Designing a nanobody against RepA

The surface this nanobody covers is a patch of strands and loops beside a helix, where hydrophobic side chains lie among polar and acidic ones. It belongs to replication protein RepA from a Candidatus Woesearchaeota archaeon, and the sequence may represent a single domain. All structures and binding effects here are computed, and only experiments could confirm them.

Target: MPEMQTSMEAVRLNPLIPAYKEKFIKDIKKEDIKLAVSGIIVSKDNGKIVIDDTTGNIPVEIETELEMNKFVRVFGVLIPYDDGFEVQGHIIQDLSELDIEKYMKVKALLQ

Starting nanobody: EVQLVESGGGVVQPGGSLRLSCVASRIDVSESVMAWYRQTPGNQRDWLATITSDGGTNYADSVKGRFTVSRDNAKNTVYLQMNSLRPEDTALYYCRDGFRQYWGQGTLVTVSS

Predicted structure:
């Protein structure tokens, strides 16, 4: 069918990579591909971290030397599972020096 | 404007227990990521425990099984229950709100015979 084939062809024919979408964890959907999430590192183990943005938490596969409880923004690709999501992280930024309260407030307004 | 006030420190013998409290103002501890740290003179603050926004907990290996973080939303307070205390647990203990990145004054715990 054209609609179904067009959707699959867009994926297989090297579709334009969309800009990363900034998301709250609660708003992540299976259709999200490239996203950015911001939150506190609440777990760190062997190439994987978990971040918490108060709306949820999400595992991120990324190697980083950033410590527990740093406020970070991660850019990556969503990996959906049967009962959750994971991010294959590409870039991590330490945003701990920002006014985090204002950052999160602005993020909420832009959603 | 956010204040975090730690209390409950004191002098205790090895093997003893203490419960630390962190009373928060101008934030809601139930909607934040809260953590405990400790610091000895001349060293950086070491992370000990975190309680996540949904109530999950995580601990540093050095305290896992001995320390428990919890919170009481009605009192807007976070606790650190410390059991089986050792001399190396002697330190200034701090709680922290991860989203506002403030440090309080800390509460001193001394474990000595």
């Amino acid at each position: 069918m054209p609609e179904m084939q067009t959707s699959m062809e867009a994926v297989r024919l090297n579709p334009l990579i969309p800009a990363y979408k900034e998301k709250f964890i609660k708003d992540i959907k299976k259709e999200d591909i490239k996203l950015a999430v911001s939150g506190i590192i609440v777990s760190k183990d062997n190439g994987k971290i978990v971040i918490d943005d108060t709306t949820g938490n999400i595992p991120v596969e990324i190697e980083t030397e950033l410590e527990m409880n740093k406020f970070v923004r991660v850019f990556g690709v969503l990996i959906p599972y049967d009962d959750g999501f994971e991010v294959q992280g590409h870039i991590i930024q330490d945003l701990s020096e920002l006014d985090i309260e204002k950052y999160m407030k602005v993020k909420a307004l832009l959603q | 404007e956010v204040q975090l006030v730690e209390s409950g420190g004191g002098v205790v013998q090895p093997g003893g227990s203490l419960r630390l409290s962190c009373v928060a103002s101008r934030i809601d501890v139930s909607e934040s990521v809260m953590a405990w740290y400790r610091q000895t003179p001349g060293n950086q603050r070491d992370w000990l425990a975190t309680i996540t926004s949904d109530g999950g907990t995580n601990y540093a290996d050095s305290v896992k099984g001995r320390f428990t973080v919890s919170r009481d939303n009605a009192k807007n307070t976070v606790y650190l229950q410390m059991n089986s205390l050792r001399p190396e647990d002697t330190a200034l203990y701090y709680c922290r709100d991860g989203f506002r990145q403030y440090w309080g004054q800390g509460t001193l715990v001394t474990v000595s015979s």

Numbering runs sequentially along each chain and follows no antibody scheme. Every replacement is made in the binder, and each variant is built on and compared with the incumbent, the best design so far.

Q: Serine 32, in CDR1, grazes the target's Thr54. True or false: serine 32 to threonine strengthens predicted binding.

A: True, predicted binding improves, and this variant becomes the incumbent. Thr32 still only grazes that residue, so its own contacts do not explain the gain. Elsewhere, binder Phe99 picks up target Met104, while binder Tyr37 stops packing against target Asn69.

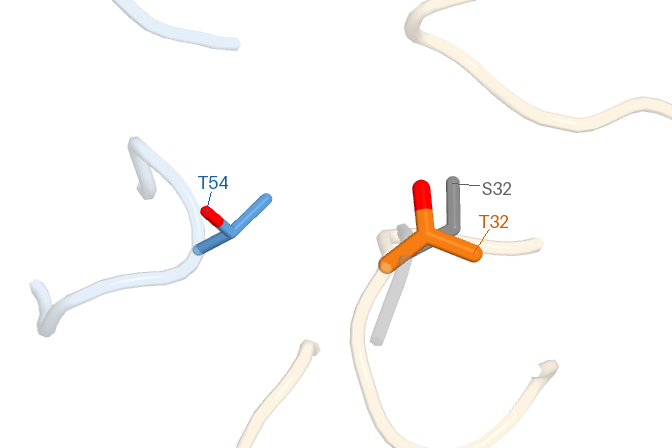
Serine 32 to threonine near target Thr54, with the old side chain gray, the new one orange and target residues blue. These views use one predicted model apiece and draw its polar contacts as dashes; the text follows the consensus of the predictions, so the two can differ.

Q: Asparagine 58, in CDR2, hydrogen-bonds to the backbone of target Val42. True or false: relative to the incumbent, asparagine 58 to glutamate would favor binding in the model.

A: False; it would disfavor modelled binding, and the incumbent stays. Glu58 rests against target Met68 but loses the hydrogen bond. In this setting, it probably brings a charge to the interface without finding a polar partner.

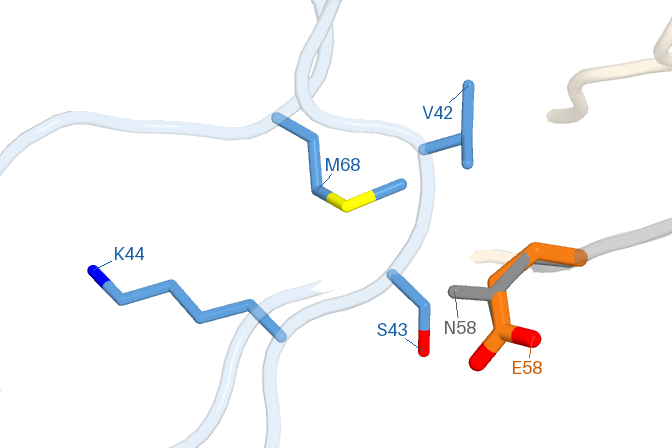
Asparagine 58 to glutamate, with target Val42, Ser43, Lys44 and Met68.

Q: Glycine 98, in CDR3, lightly touches target Ile40 and Ile100. Does glycine 98 to tyrosine leave predicted binding unchanged?

A: No, predicted binding falls sharply, and the variant is dropped. No reliable bound arrangement emerges. A broad, rigid ring may be more than this space can hold.

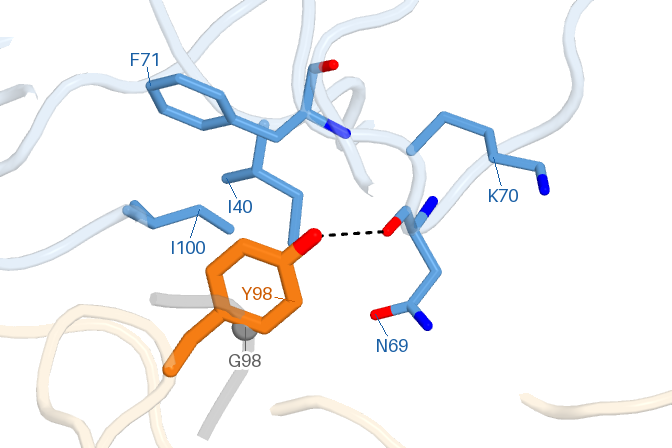
Glycine 98 to tyrosine, with target Ile40, Asn69, Phe71 and Ile100.

Q: Glutamine 101, in CDR3, hydrogen-bonds to the backbone of target Leu98. Quick sanity check on glutamine 101 to valine: predicted gain, loss, or wash?

A: Loss, so the incumbent stays. Val101 merely brushes target Ser96 and Leu98, and its short, nonpolar side chain cannot supply the hydrogen bond, which is the likely cost. Binder Val33 also loses target Ile40, and binder Ser53 loses its backbone bond to target Asp52.

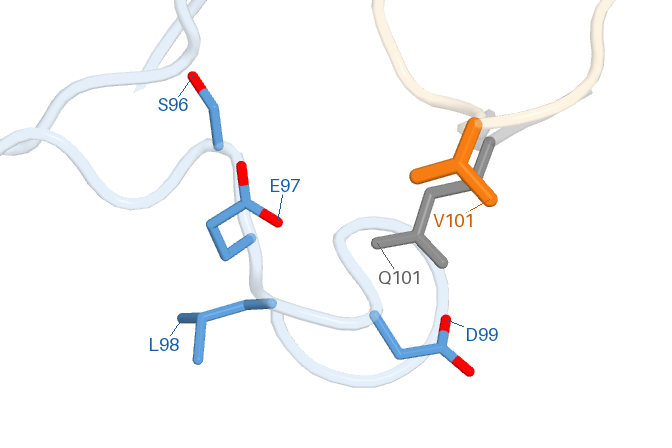
Glutamine 101 to valine, beside target Ser96, Glu97, Leu98 and Asp99.

Q: Threonine 50, in CDR2, packs against target Val42 and hydrogen-bonds to target Asn69. True or false: threonine 50 to serine strengthens computed binding.

A: False; computed binding gets weaker, and threonine is kept. Ser50 makes only glancing contact with Asn69. Binder Tyr37 and Trp47 settle against that residue, but binder Ser53 loses its hydrogen bonds to target Asp52. Threonine's methyl group may help hold its hydroxyl, and the neighboring loop, in position.

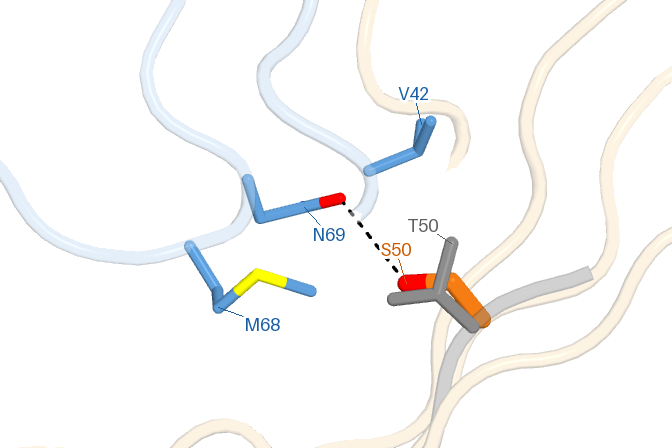
Threonine 50 to serine, with target Val42, Met68 and Asn69.

Q: Valine 33, in CDR1, sits against target Ile40, Val42 and Asp52. True or false: relative to the incumbent, valine 33 to methionine would favor predicted binding.

A: False; it would strongly disfavor predicted binding, and valine stays. The model cannot place this variant with confidence. Methionine is also hydrophobic, but probably too long for a site that valine already fills.

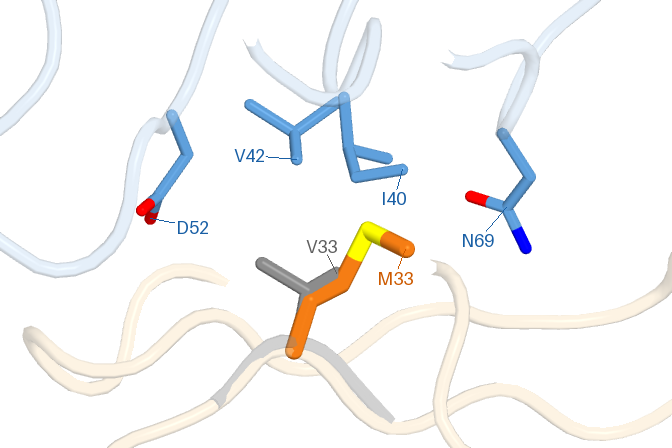
Valine 33 to methionine, laid onto the earlier design's pose, with target Ile40, Val42, Asp52 and Asn69.

Q: Threonine 50 contacts target Val42 and hydrogen-bonds to target Asn69. Does threonine 50 to aspartate leave modelled binding unchanged?

A: No, modelled binding goes far down, and the incumbent stands. There is no trustworthy complex to inspect. Burying a carboxylate beside hydrophobic Val42 is likely to be costly, and aspartate lacks threonine's ability to donate a hydrogen bond.

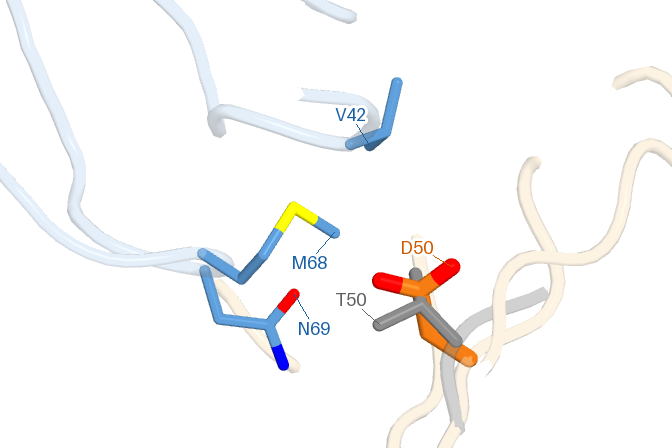
Threonine 50 to aspartate, laid onto the earlier design's pose, with target Val42, Met68 and Asn69.

Q: Threonine 52, in CDR2, rests on target Val42, asparagine 58 bonds to that residue's backbone, and glycine 98 skims target Ile40 and Ile100. Quick sanity check on threonine 52 to serine, asparagine 58 to glutamate and glycine 98 to leucine together: predicted gain, loss, or wash?

A: A large gain, and all three replacements enter the incumbent. Ser52 keeps the Val42 contact, Glu58 hydrogen-bonds to target Ser43 and lies against Met68, and Leu98 packs against target Ile40 and Asn69. Binder Phe99 adds a backbone-to-backbone hydrogen bond with target Glu101, and binder Gln101 bonds to the backbone of target Ile100. Binder Tyr37 gives up its bond to Asn69, and binder Thr50 its packing on Val42.

Leucine may fill space that tyrosine could not fit, and glutamate now has the polar partner it lacked when introduced alone. No single replacement can be given the credit.

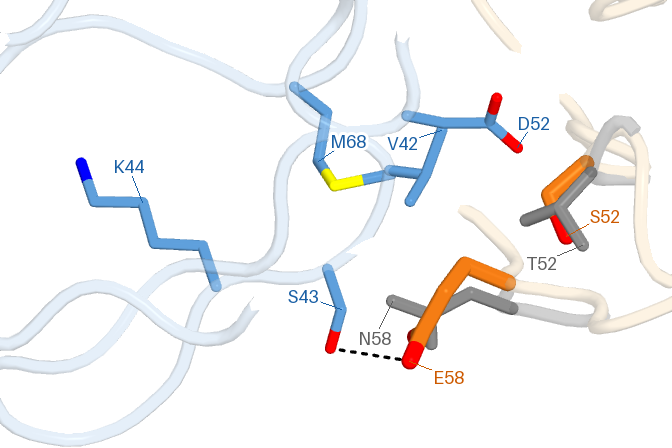
Asparagine 58 to glutamate and threonine 52 to serine, with target Val42, Ser43, Asp52 and Met68.

Q: Threonine 32 grazes target Thr54, and serine 52 touches target Val42. Phenylalanine 99, in CDR3, lies among target Ile40, Asp53, Thr54, Phe71 and Met104 and bonds through its backbone to target Glu101. True or false: combining threonine 32 to serine, serine 52 to histidine and phenylalanine 99 to leucine strengthens predicted binding.

A: False; predicted binding gets much weaker, and none is kept. The bound arrangement is uncertain. Losing the well-surrounded aromatic ring is a plausible cause, but histidine may crowd Val42, and serine 32 undoes an earlier gain.

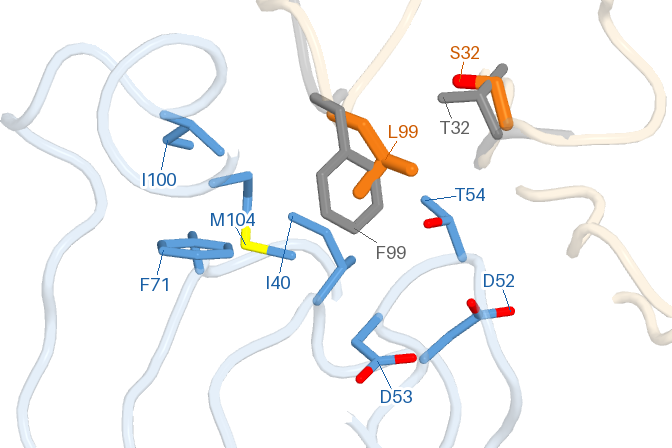
Phenylalanine 99 to leucine and threonine 32 to serine, laid onto the earlier design's pose, with target Ile40, Thr54, Phe71 and Met104.

Q: Serine 53, in CDR2, hydrogen-bonds to target Asp52 through both backbone and side chain. True or false: relative to the incumbent, serine 53 to tyrosine would favor computed binding.

A: False; it would heavily disfavor computed binding, so serine stays. Tyr53 spreads over target Asp52, Thr54, Thr55 and Gly56 and bonds to the Thr55 backbone, but the hydrogen bonds to Asp52 disappear. Wider contact apparently cannot make up for a small hydroxyl well placed against a carboxylate.

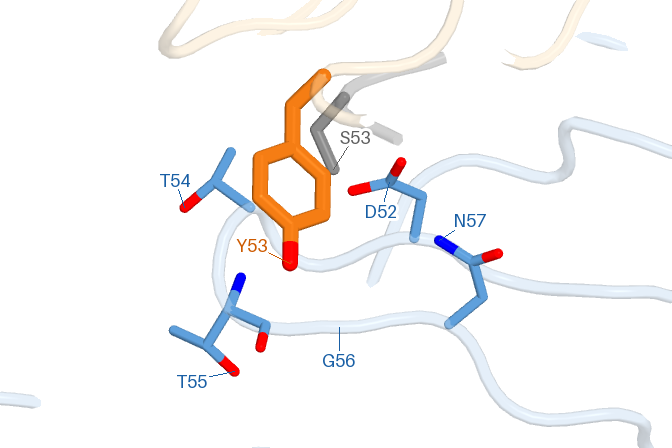
Serine 53 to tyrosine, with target Asp52, Thr54, Thr55 and Gly56.

Q: Serine 53 bonds to target Asp52, glutamate 58 bonds to target Ser43, and arginine 100, in CDR3, forms a salt bridge with target Glu101. Do serine 53 to arginine, glutamate 58 to isoleucine and arginine 100 to tyrosine together leave predicted binding unchanged?

A: No, predicted binding drops steeply, and the variant is set aside. No dependable complex is found. Each replacement removes a side chain with a polar partner, so any or all could be responsible.

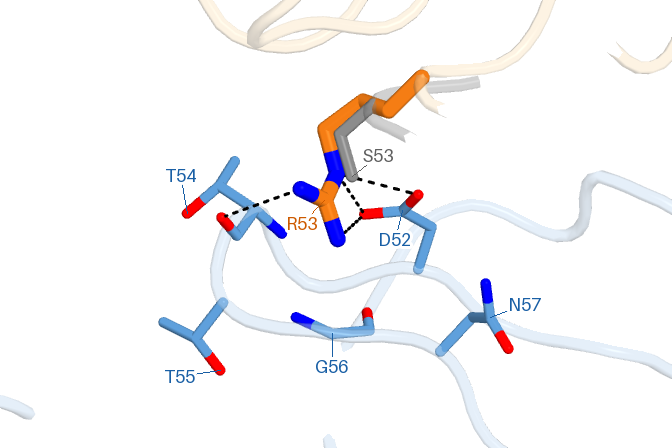
Serine 53 to arginine, with target Asp52, Thr54, Thr55 and Asn57.

Q: Valine 33 nestles against target Ile40, Val42 and Asp52. Quick sanity check on valine 33 to isoleucine: predicted gain, loss, or wash?

A: A large loss, and valine remains. Ile33 touches the same residues, so the contacts alone offer no explanation. Taken with methionine, the result suggests a tight site with no room for even one more carbon.

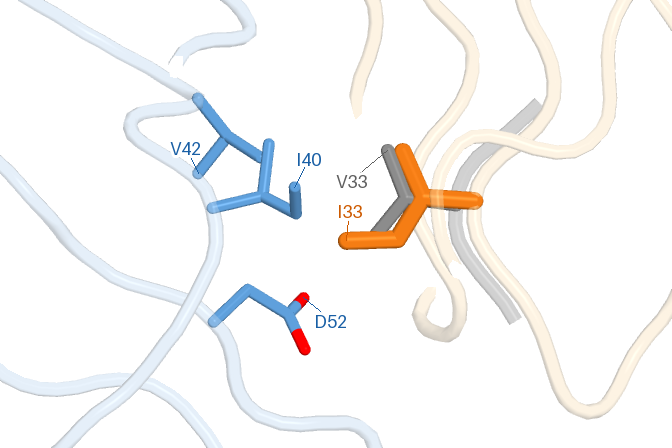
Valine 33 to isoleucine, with target Ile40, Val42 and Asp52.

Q: Serine 52 touches target Val42, serine 53 bonds to target Asp52, and leucine 98 rests on target Ile40 and Asn69. True or false: combining serine 52 to asparagine, serine 53 to methionine and leucine 98 to methionine strengthens modelled binding.

A: False; modelled binding gets far weaker, and the incumbent holds. Asn52 and Met98 keep their predecessors' partners, while Met53 trades the Asp52 hydrogen bonds for contact with target Thr54. That trade is the leading suspect, though this variant does not isolate it.

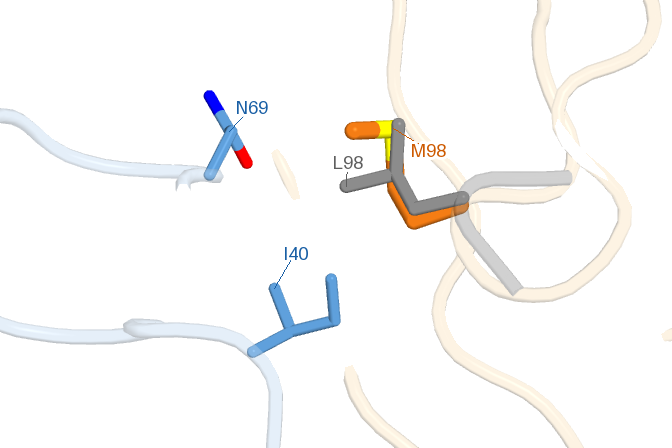
Leucine 98 to methionine, with target Ile40 and Asn69.

Q: Aspartate 54, in CDR2, lies close to target Asp52. True or false: relative to the incumbent, aspartate 54 to tyrosine would favor predicted binding.

A: True, and this variant becomes the incumbent. Tyr54 packs against target Val42 and Asn57. The likely benefit is twofold: repulsion between neighboring negative charges is removed, and a ring covers more of the hydrophobic strand surface.

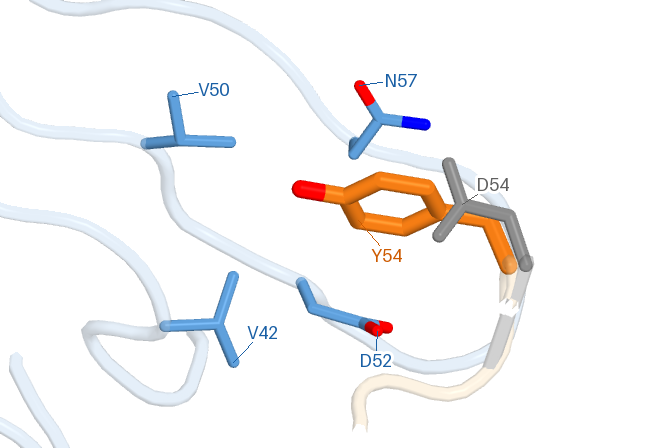
Aspartate 54 to tyrosine, with target Val42, Val50, Asp52 and Asn57.

Q: Threonine 50 bonds to target Asn69, serine 52 touches target Val42, and phenylalanine 99 sits among target residues including Ile40, Phe71, Ile100 and Met104. Do threonine 50 to glutamine, serine 52 to arginine and phenylalanine 99 to isoleucine together leave computed binding unchanged?

A: No, computed binding goes down greatly, and all three are discarded. The model finds no convincing placement. Longer side chains may crowd the strands, and isoleucine may underfill the ring's site, but these effects cannot be separated.

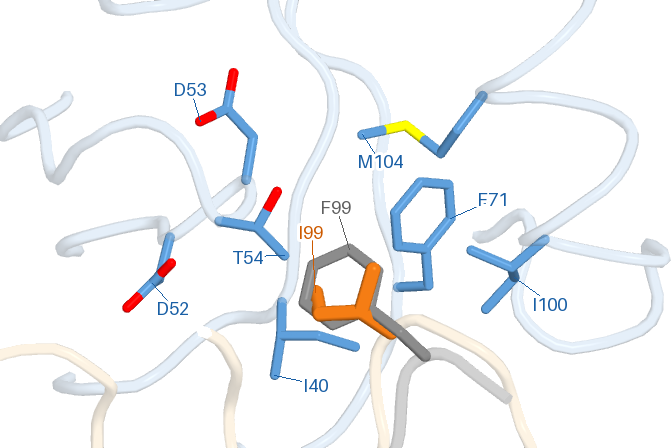
Phenylalanine 99 to isoleucine, with target Ile40, Phe71, Ile100 and Met104.

Q: Serine 53, now next to binder Tyr54, still hydrogen-bonds to target Asp52. Quick sanity check on serine 53 to tyrosine in this setting: predicted gain, loss, or wash?

A: Loss, though a milder one than before, and serine is retained. Tyr53 touches target Thr54 and keeps the backbone bond to Asp52, which may soften the penalty, but the side-chain bond is gone. Binder Tyr54 leaves target Val42 for Thr55, and binder Val33 loses target Ile40, suggesting that the added ring displaces its neighbors.

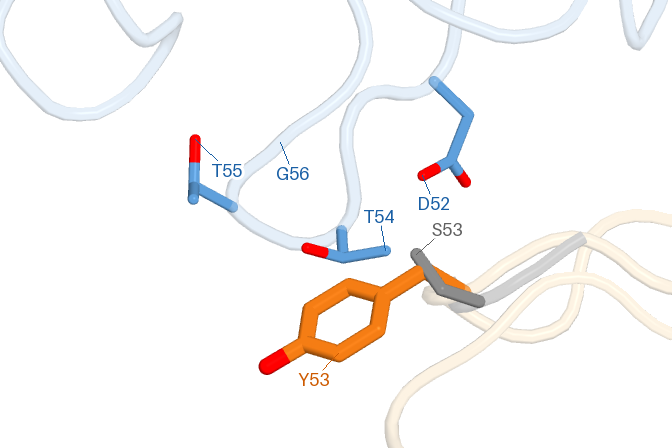
Serine 53 to tyrosine, with target Asp52, Thr54, Thr55 and Gly56.

The best design overall carries serine 32 to threonine, threonine 52 to serine, aspartate 54 to tyrosine, asparagine 58 to glutamate and glycine 98 to leucine. It is predicted to bind far better than the start, with a confidently modelled interface.

Final nanobody: EVQLVESGGGVVQPGGSLRLSCVASRIDVSETVMAWYRQTPGNQRDWLATISSYGGTEYADSVKGRFTVSRDNAKNTVYLQMNSLRPEDTALYYCRDLFRQYWGQGTLVTVSS

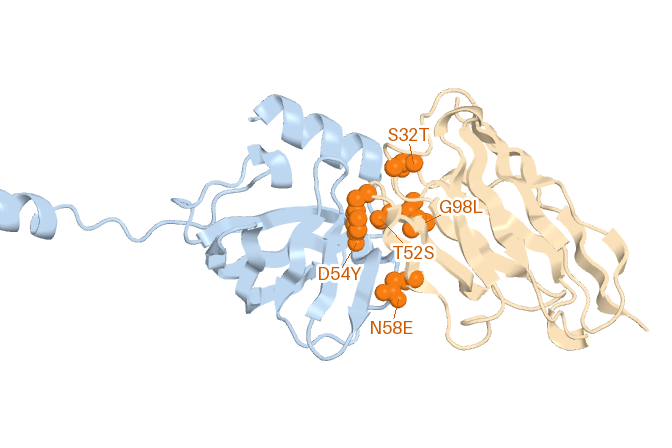
The final complex, with the target pale blue, the binder pale orange and side chains that differ from the start as orange spheres.

On this target, the predictions favor closely fitted hydrophobic cover for Ile40 and Val42, supplied by the binder's valine 33, tyrosine 54 and leucine 98. Binder phenylalanine 99 extends that cover to target Phe71, Ile100 and Met104, and framework tryptophan 47 lies against target Met68 and Asn69.

Around this core, the predictions favor well-placed polar side chains on the binder: serine 53 for target Asp52, threonine 50 for target Asn69, glutamine 101 for the target backbone around Leu98, and arginine 100 for target Glu101. Threonine is preferred to serine at binder position 32 for unclear reasons. Support for the binder's serine 52, glutamate 58, leucine 98, phenylalanine 99 and arginine 100 rests on contacts and combined replacements, so their individual worth is less certain.

The predictions disfavor enlarging binder valine 33, placing tyrosine at binder position 98, putting aspartate at binder position 50 or 54, and giving up the hydrogen bonds of binder serine 53 or glutamine 101 for nonpolar contact.